# A helical minibinder against an arginine-rich site on the ribonuclease P protein

A lone valine stands among the arginines of a largely helical site on the ribonuclease P protein component from Pseudomonadota. This site is the target for a ranked series of mutants of a 67-residue minibinder. All structures and binding effects described here are computed, not measured.

Target sequence: MPFQSAQRLRHKSEFDRVYREARRCGDAYFAIASCNTGRAFPRLGLSIAGRIVGNAVRRNRIKRLIRESFRQHQHELPPVDIVVNARSGARTADNAAIVRSLEKHWRTVIKQCASS

Starting binder: DELEEILDKLSDEEYDEFEKIVEKVEKKFGKEFSDEEQLIFLMIFIFGRKNGLSFETILSIIISIVQ

Computed backbone of the complex, before any changes:
């Protein structure tokens, strides 16, 4: 199922709001920030620094893995804005490790939203 | 950055093919390539696909340029 452009965070102000108001989780691969919105669907913003994860090709692979995982789980996710930051562990992680980490974090985001 | 902007526009299929090309070139020469070099590879890849060249032909062209 394609990832729709309306489901992307694009503007700095949107990222800044998430960072200000977020509930957070993370591991060696990612730091995840999420906050409630008034929308009916979740949105995803990516903050993946090339210097942290290697080169542009590696950065783009990681971004694509995150987008695909989000798309696959979007029906389970609450209507929150989610920002995913890559950490140094993602630089050399295999794709399976990245996907497992993301799946764990989606579950954490779901739990955090349910407790509010 | 120009390389990242162009990579973002690739379909998943195009990206998978380009990533394989980069991996094969890196393995063949035993080194990683700079973003500037990868941009050259990417331009060749996009041009080659637009003109109907096969994966193997595009790979061969890129290998020739690196040598």
């Amino acid at each position: 199922m394609p990832f729709q452009s309306a489901q992307r965070l694009r503007h700095k102000s949107e990222f800044d709001r998430v960072y200000r108001e977020a509930r957070r989780c993370g591991d060696a691969y990612f730091a995840i920030a999420s906050c409630n919105t008034g929308r009916a669907f979740p949105r995803l913003g990516l903050s993946i620094a090339g210097r942290i994860v290697g080169n542009a090709v590696r950065r783009n692979r990681i971004k694509r893995l995150i987008r695909e995982s989000f798309r696959q789980h979007q029906h389970e996710l609450p209507p929150v804005d989610i920002v995913v930051n890559a950490r140094s562990g993602a630089r050399t992680a295999d794709n399976a490790a990245i996907v497992r980490s993301l799946e764990k974090h989606w579950r954490t985001v779901i739990k955090q939203c349910a407790s509010s | 950055d120009e390389l990242e902007e162009i990579l973002d526009k690739l379909s998943d299929e195009e990206y998978d093919e380009f990533e394989k090309i980069v991996e094969k070139v890196e393995k063949k020469f035993g080194k990683e390539f700079s973003d500037e070099e990868q941009l050259i590879f990417l331009m060749i890849f996009i041009f080659g696909r637009k003109n109907g060249l096969s994966f193997e032909t595009i790979l061969s062209i890129i290998i020739s340029i690196v040598q």

The valine is target V57. In the starting model, binder L7 packs against it, while binder E4, D8, D12, D16 and E19 form salt bridges with the target's basic side chains. Mutations always refer to the binder. Each mutant is built on and compared with the parent sequence, the best design up to that point, and only an improvement is carried forward.

## Helix 1 and the surface around target V57

With L7Y/Y15Q, computed binding goes down. In the parent sequence, L7 rests on target A56, V57 and N60, while Y15 lies against target N60, R61 and R64 and hydrogen bonds to the target backbone. The mutant has no reliable pose. Tyrosine may crowd the leucine's space, and glutamine lacks a broad ring for packing, but the effects cannot be separated.

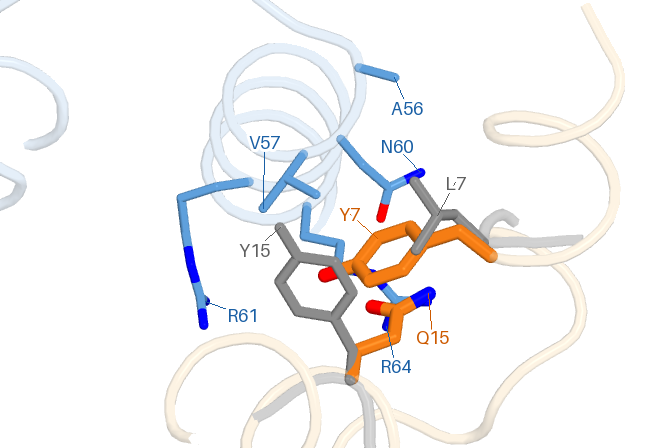
L7Y/Y15Q overlaid on the parent pose near target V57, N60 and R64, with old side chains gray, new ones orange and target residues blue. Throughout, dashed lines are the polar contacts of just the one model drawn; the text counts only contacts that most of the models share.

L7K/D8Q/Q38L comes out behind in the prediction, and its placement is uncertain. Binder D8 ordinarily hydrogen bonds to target N60 and pairs with target K63 and R67, whereas Q38 only grazes the site. Removing an acid and adding a lysine plausibly makes helix 1 a poorer match for a positive surface.

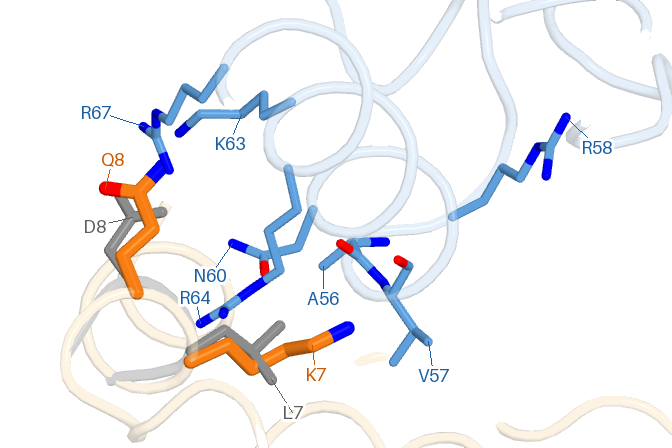
L7K and D8Q overlaid on the parent pose near target V57, N60, K63 and R67.

L7V alone decreases predicted affinity and leaves no dependable pose. Valine is hydrophobic too, but it is shorter than leucine and less favorable in a helix. Reaching target A56, V57 and N60 from this position therefore seems to depend on shape as well as hydrophobicity.

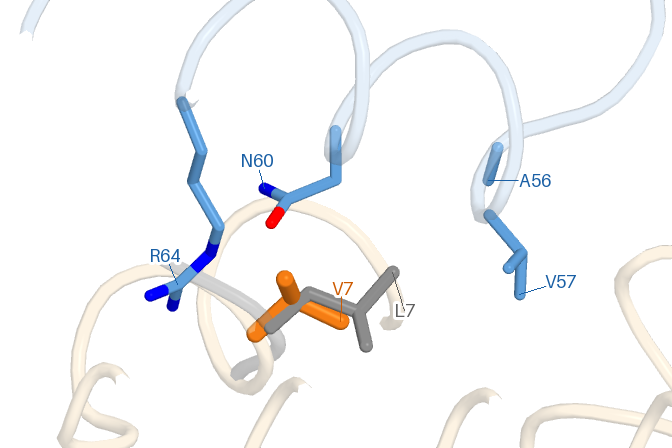
L7V overlaid on the parent pose beside target A56, V57, N60 and R64.

## Helix 3 and the charged contacts

D12N/D35E/Q38A scores far above the parent sequence and replaces it. Binder N12 hydrogen bonds to target R64 where aspartate made a salt bridge. The longer E35 reaches target R59 and packs against target A56, and A38 only brushes target V57. Helix 1 gives up its packing on target A56 and R59, while binder E4 and Y15 add contacts with target N60, and E19 packs against target R61. The new salt bridge may help, but no single mutation can be credited.

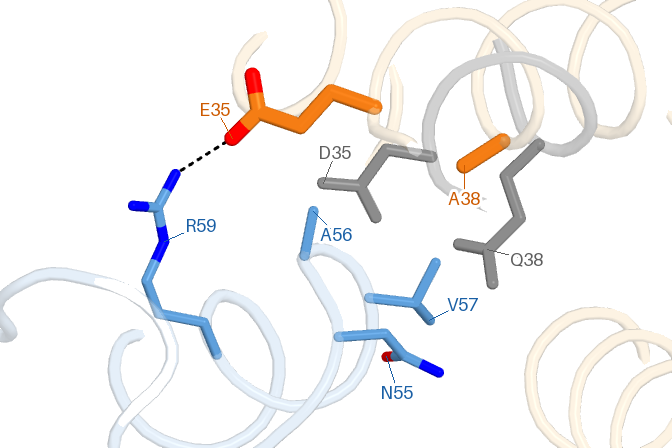
D35E and Q38A beside target N55, A56, V57 and R59.

Computed binding goes down sharply with D1N/D8F/D16Y, and the model cannot place the binder reliably. Binder D1 has no steady partner, but D8 pairs with target R67 and D16 with target R61. Aromatic rings cannot replace those salt bridges, and losing three negative charges probably reduces attraction to the site.

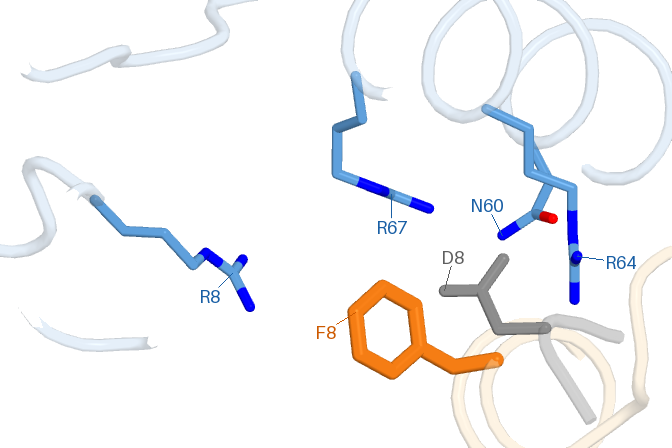
D8F with target R8, N60, R64 and R67.

V22I/E35W increases predicted affinity, and both mutations are kept. Binder I22, like the valine before it, only skims target N55 and V57. W35 gives up the salt bridge to target R59 and finds no steady contact, so that bridge appears dispensable. Binder D8 gains a backbone hydrogen bond to target R64, but the contacts do not clearly explain the improvement.

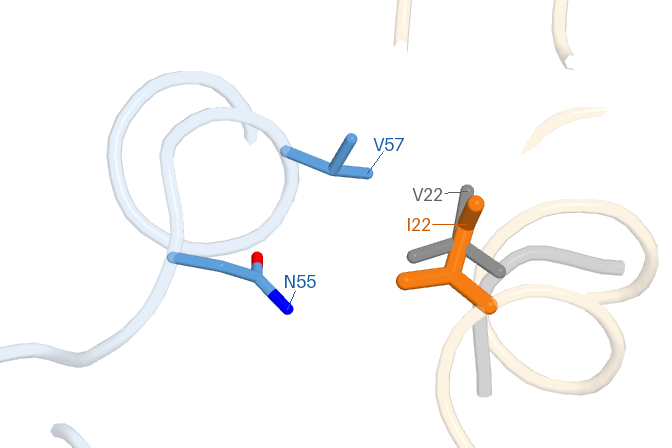
V22I next to target N55 and V57.

## Helices 1 and 2 along the target's arginines

Y15F leaves computed binding about the same, so tyrosine stays. Phenylalanine loses the hydrogen bonds to target N60 and the backbone of target V57 and R61, yet packs against all three and target R64. Among other shifts, binder D8 trades target R67 for K63. The ring appears to matter more than its hydroxyl.

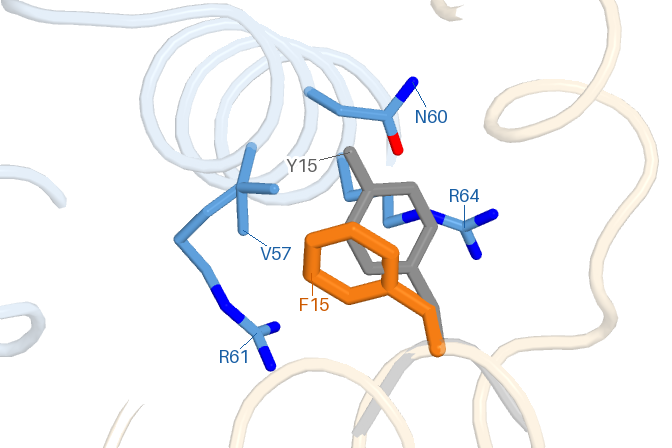
Y15F among target V57, N60, R61 and R64, with the parent binder overlaid on the new pose.

S11W/Y15Q comes out far behind in the prediction, without a trustworthy pose. Binder S11 is a loop residue at the edge of target R64, where tryptophan may be too bulky. Glutamine at position 15 can hydrogen bond but has no ring, so the result fits a need for aromatic packing without proving it.

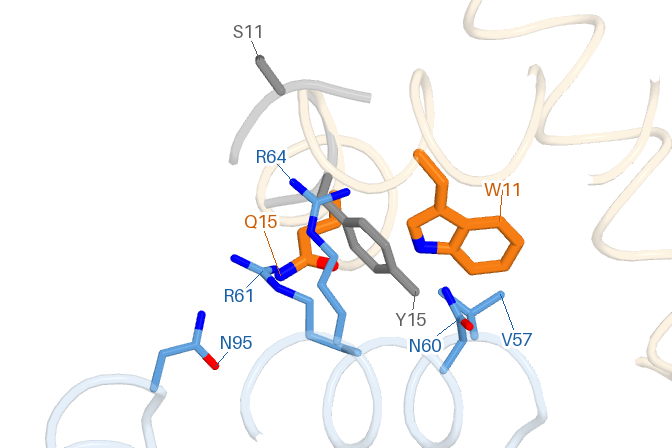
S11W/Y15Q overlaid on the parent pose near target V57, R61, R64 and N95.

For L3F/D8L/E19V, predicted affinity decreases steeply and the pose is unresolved. Binder L3 hardly meets the target, but D8 engages target N60, R64 and R67, and E19 bridges target R58 and R61. Hydrophobic replacements would leave several arginines short of acidic partners, a likely cause of the drop.

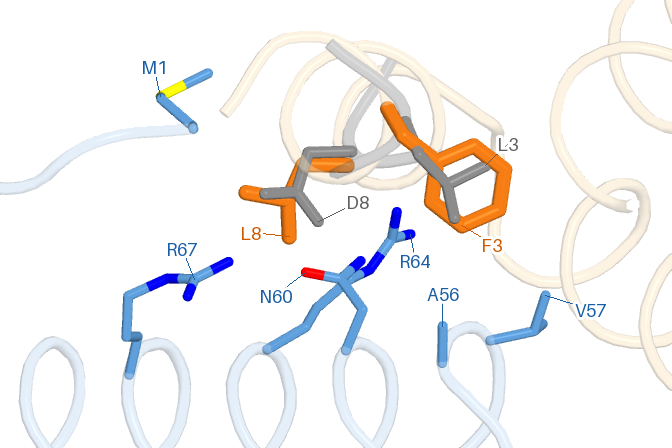
L3F and D8L overlaid on the parent pose near target A56, N60, R64 and R67.

E4Y scores far below the parent sequence. The glutamate pairs with both target R59 and K63 and lies against target N60; with tyrosine, no convincing pose emerges. This single mutation isolates position 4, and the lost charge pairing is the simplest explanation, although added bulk may contribute.

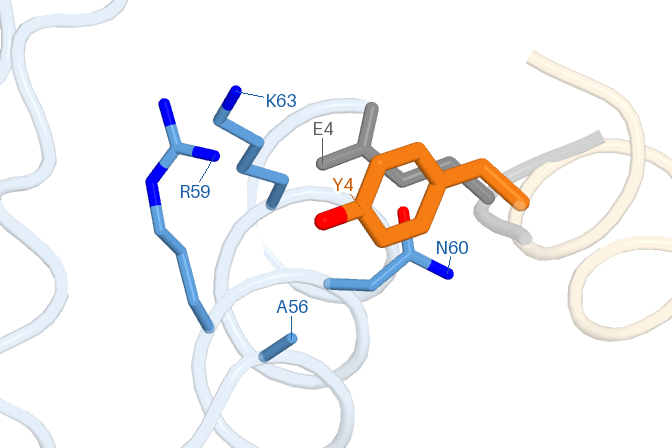
E4Y beside target A56, R59, N60 and K63.

With N12D/E19Y, computed binding goes far down and the binder has no settled placement. Aspartate at position 12 paired with target R64 in the starting design, while tyrosine at position 19 cannot form glutamate's salt bridges to target R58 and R61. That loss is a plausible cause, but N12D also undoes part of an earlier gain's set of mutations and may share the blame.

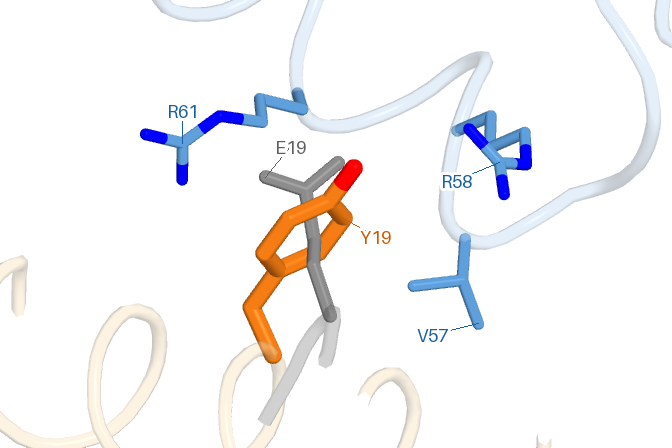
E19Y facing target V57, R58 and R61.

Y15V/F18G/E19D greatly decreases predicted affinity, and the binder adopts a different pose. Both rings that lay against target V57 are gone: V15 now meets target A56 and N60, and G18 has no steady contact. D19 pairs with target R64 and R67 instead of R58 and R61. Glycine may also loosen helix 2, and the substitute salt bridges apparently cannot compensate.

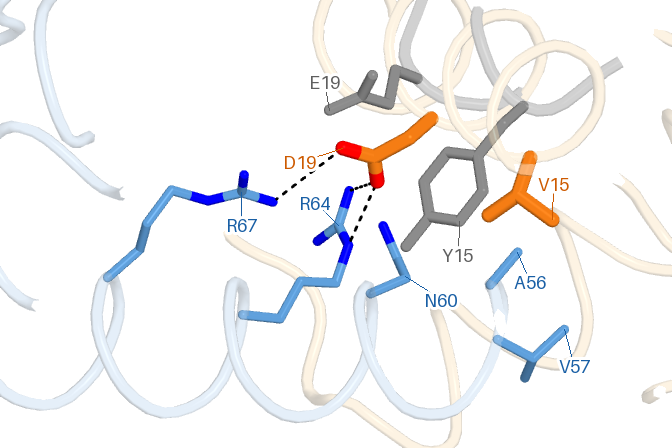
Y15V and E19D near target A56, N60, R64 and R67, with the parent binder overlaid on the new pose.

## Target V57 and the face of helix 2

A38L comes out ahead in the prediction and joins the parent sequence. Alanine scarcely reaches target V57, whereas leucine packs against it, with no other contact changing. Better burial of the valine is the likely reason. Leucine also appeared here in L7K/D8Q/Q38L, which suggests that the helix 1 mutations caused that decline.

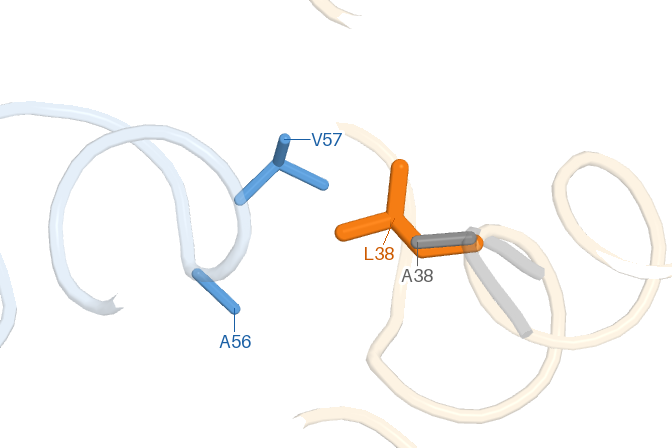
A38L beside target A56 and V57.

Predicted affinity decreases markedly with E19A/E23Q. Position 23 has no steady target contact before or after, while A19 loses the salt bridges to target R58 and R61. Those bridges probably account for much of the effect, though other contacts shift and both mutations remove negative charge.

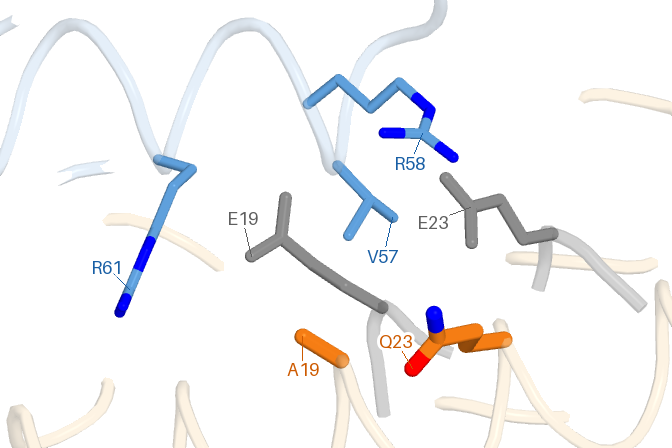
E19A/E23Q with target V57, R58 and R61.

Y15F, now alongside L38, scores about level with the parent sequence and is not kept. The ring again packs against target V57, N60, R61 and R64 without tyrosine's hydrogen bonds. Binder E19 loses its bridge to target R58, while D8 gains one to target K63 and L3 and L7 regain target A56, changes that may offset one another.

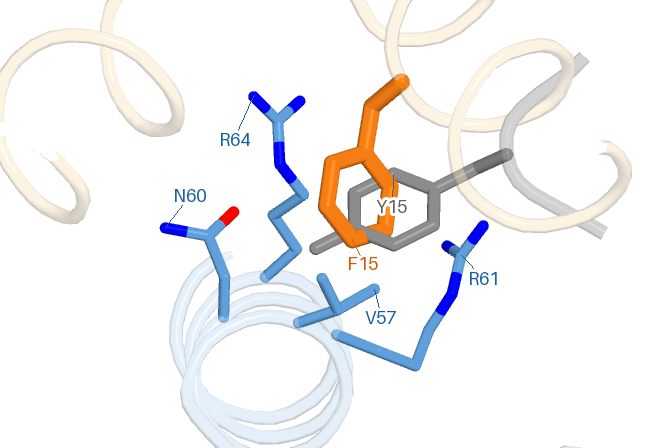
Y15F against target V57, N60, R61 and R64.

N12Y/E26Q sends computed binding far down. Y12 packs against target R64 and L65 but loses asparagine's hydrogen bond to R64, and binder D8 loses its backbone bond to the same arginine. Q26 keeps the hydrogen bond to target N55 while giving up a charge. The extra packing seems a poor exchange for these polar losses.

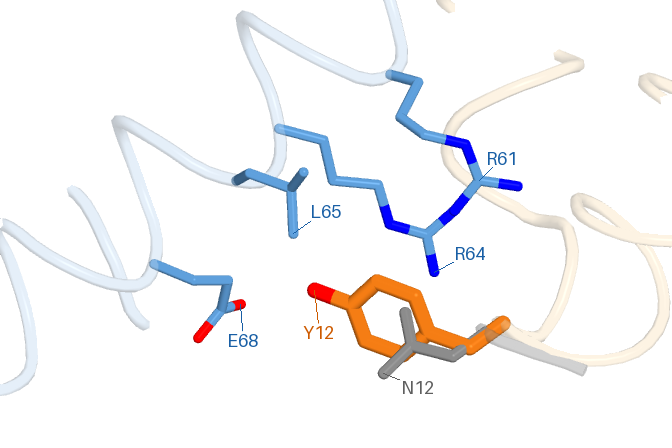
N12Y near target R61, R64, L65 and E68.

E19D/E32D comes out far behind in the prediction. Each side chain keeps its charge but is one carbon shorter. D19 no longer forms salt bridges with target R58 and R61, and D32 loses the one with target R51. Net charge therefore seems insufficient unless the carboxylates can reach their partners.

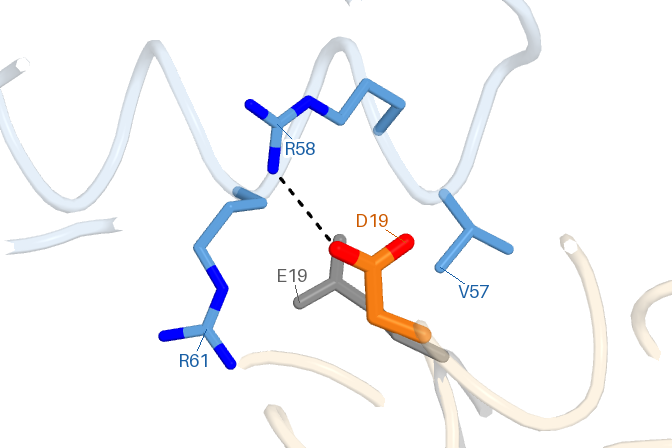
E19D opposite target V57, R58 and R61.

## The interface as a whole

The best design is the A38L mutant, which differs from the start by D12N/V22I/D35W/Q38L. Its predicted affinity is far above that of the starting binder, and its interface is modelled with confidence.

Final binder: DELEEILDKLSNEEYDEFEKIIEKVEKKFGKEFSWEELLIFLMIFIFGRKNGLSFETILSIIISIVQ

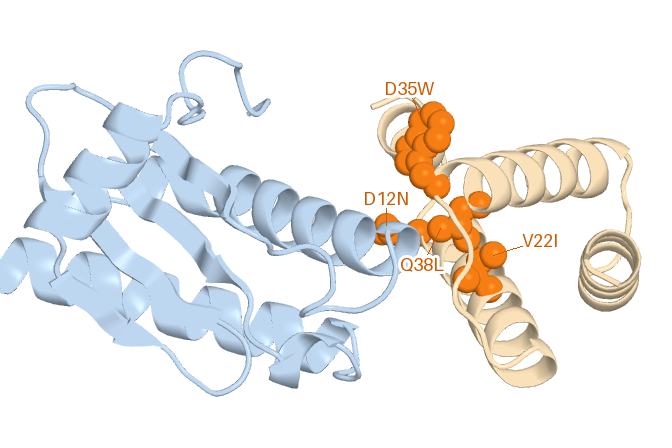
The final complex, with the target pale blue, the binder pale orange and side chains that differ from the start as orange spheres.

The predictions favor a binder that covers target V57 with hydrophobic side chains and meets the surrounding basic residues with acids. Binder L7, Y15, F18 and L38 supply the packing. Leucine is preferred to valine at position 7 and to alanine at 38, and position 15 accepts either tyrosine or phenylalanine.

Among the binder's acids, E4 pairs with target R59 and K63, D8 with target R67, D16 with target R61, E19 with target R58 and R61, and E32 with target R51. Only E4 is tested alone, but every mutant that alters D8 or E19 also falls behind. Binder N12 and E26 add hydrogen bonds to target R64 and N55, and position 35 needs no acid. The predictions argue against replacing the paired acids with neutral or bulky residues, shortening the glutamates, and stripping away the rings that lie against target V57.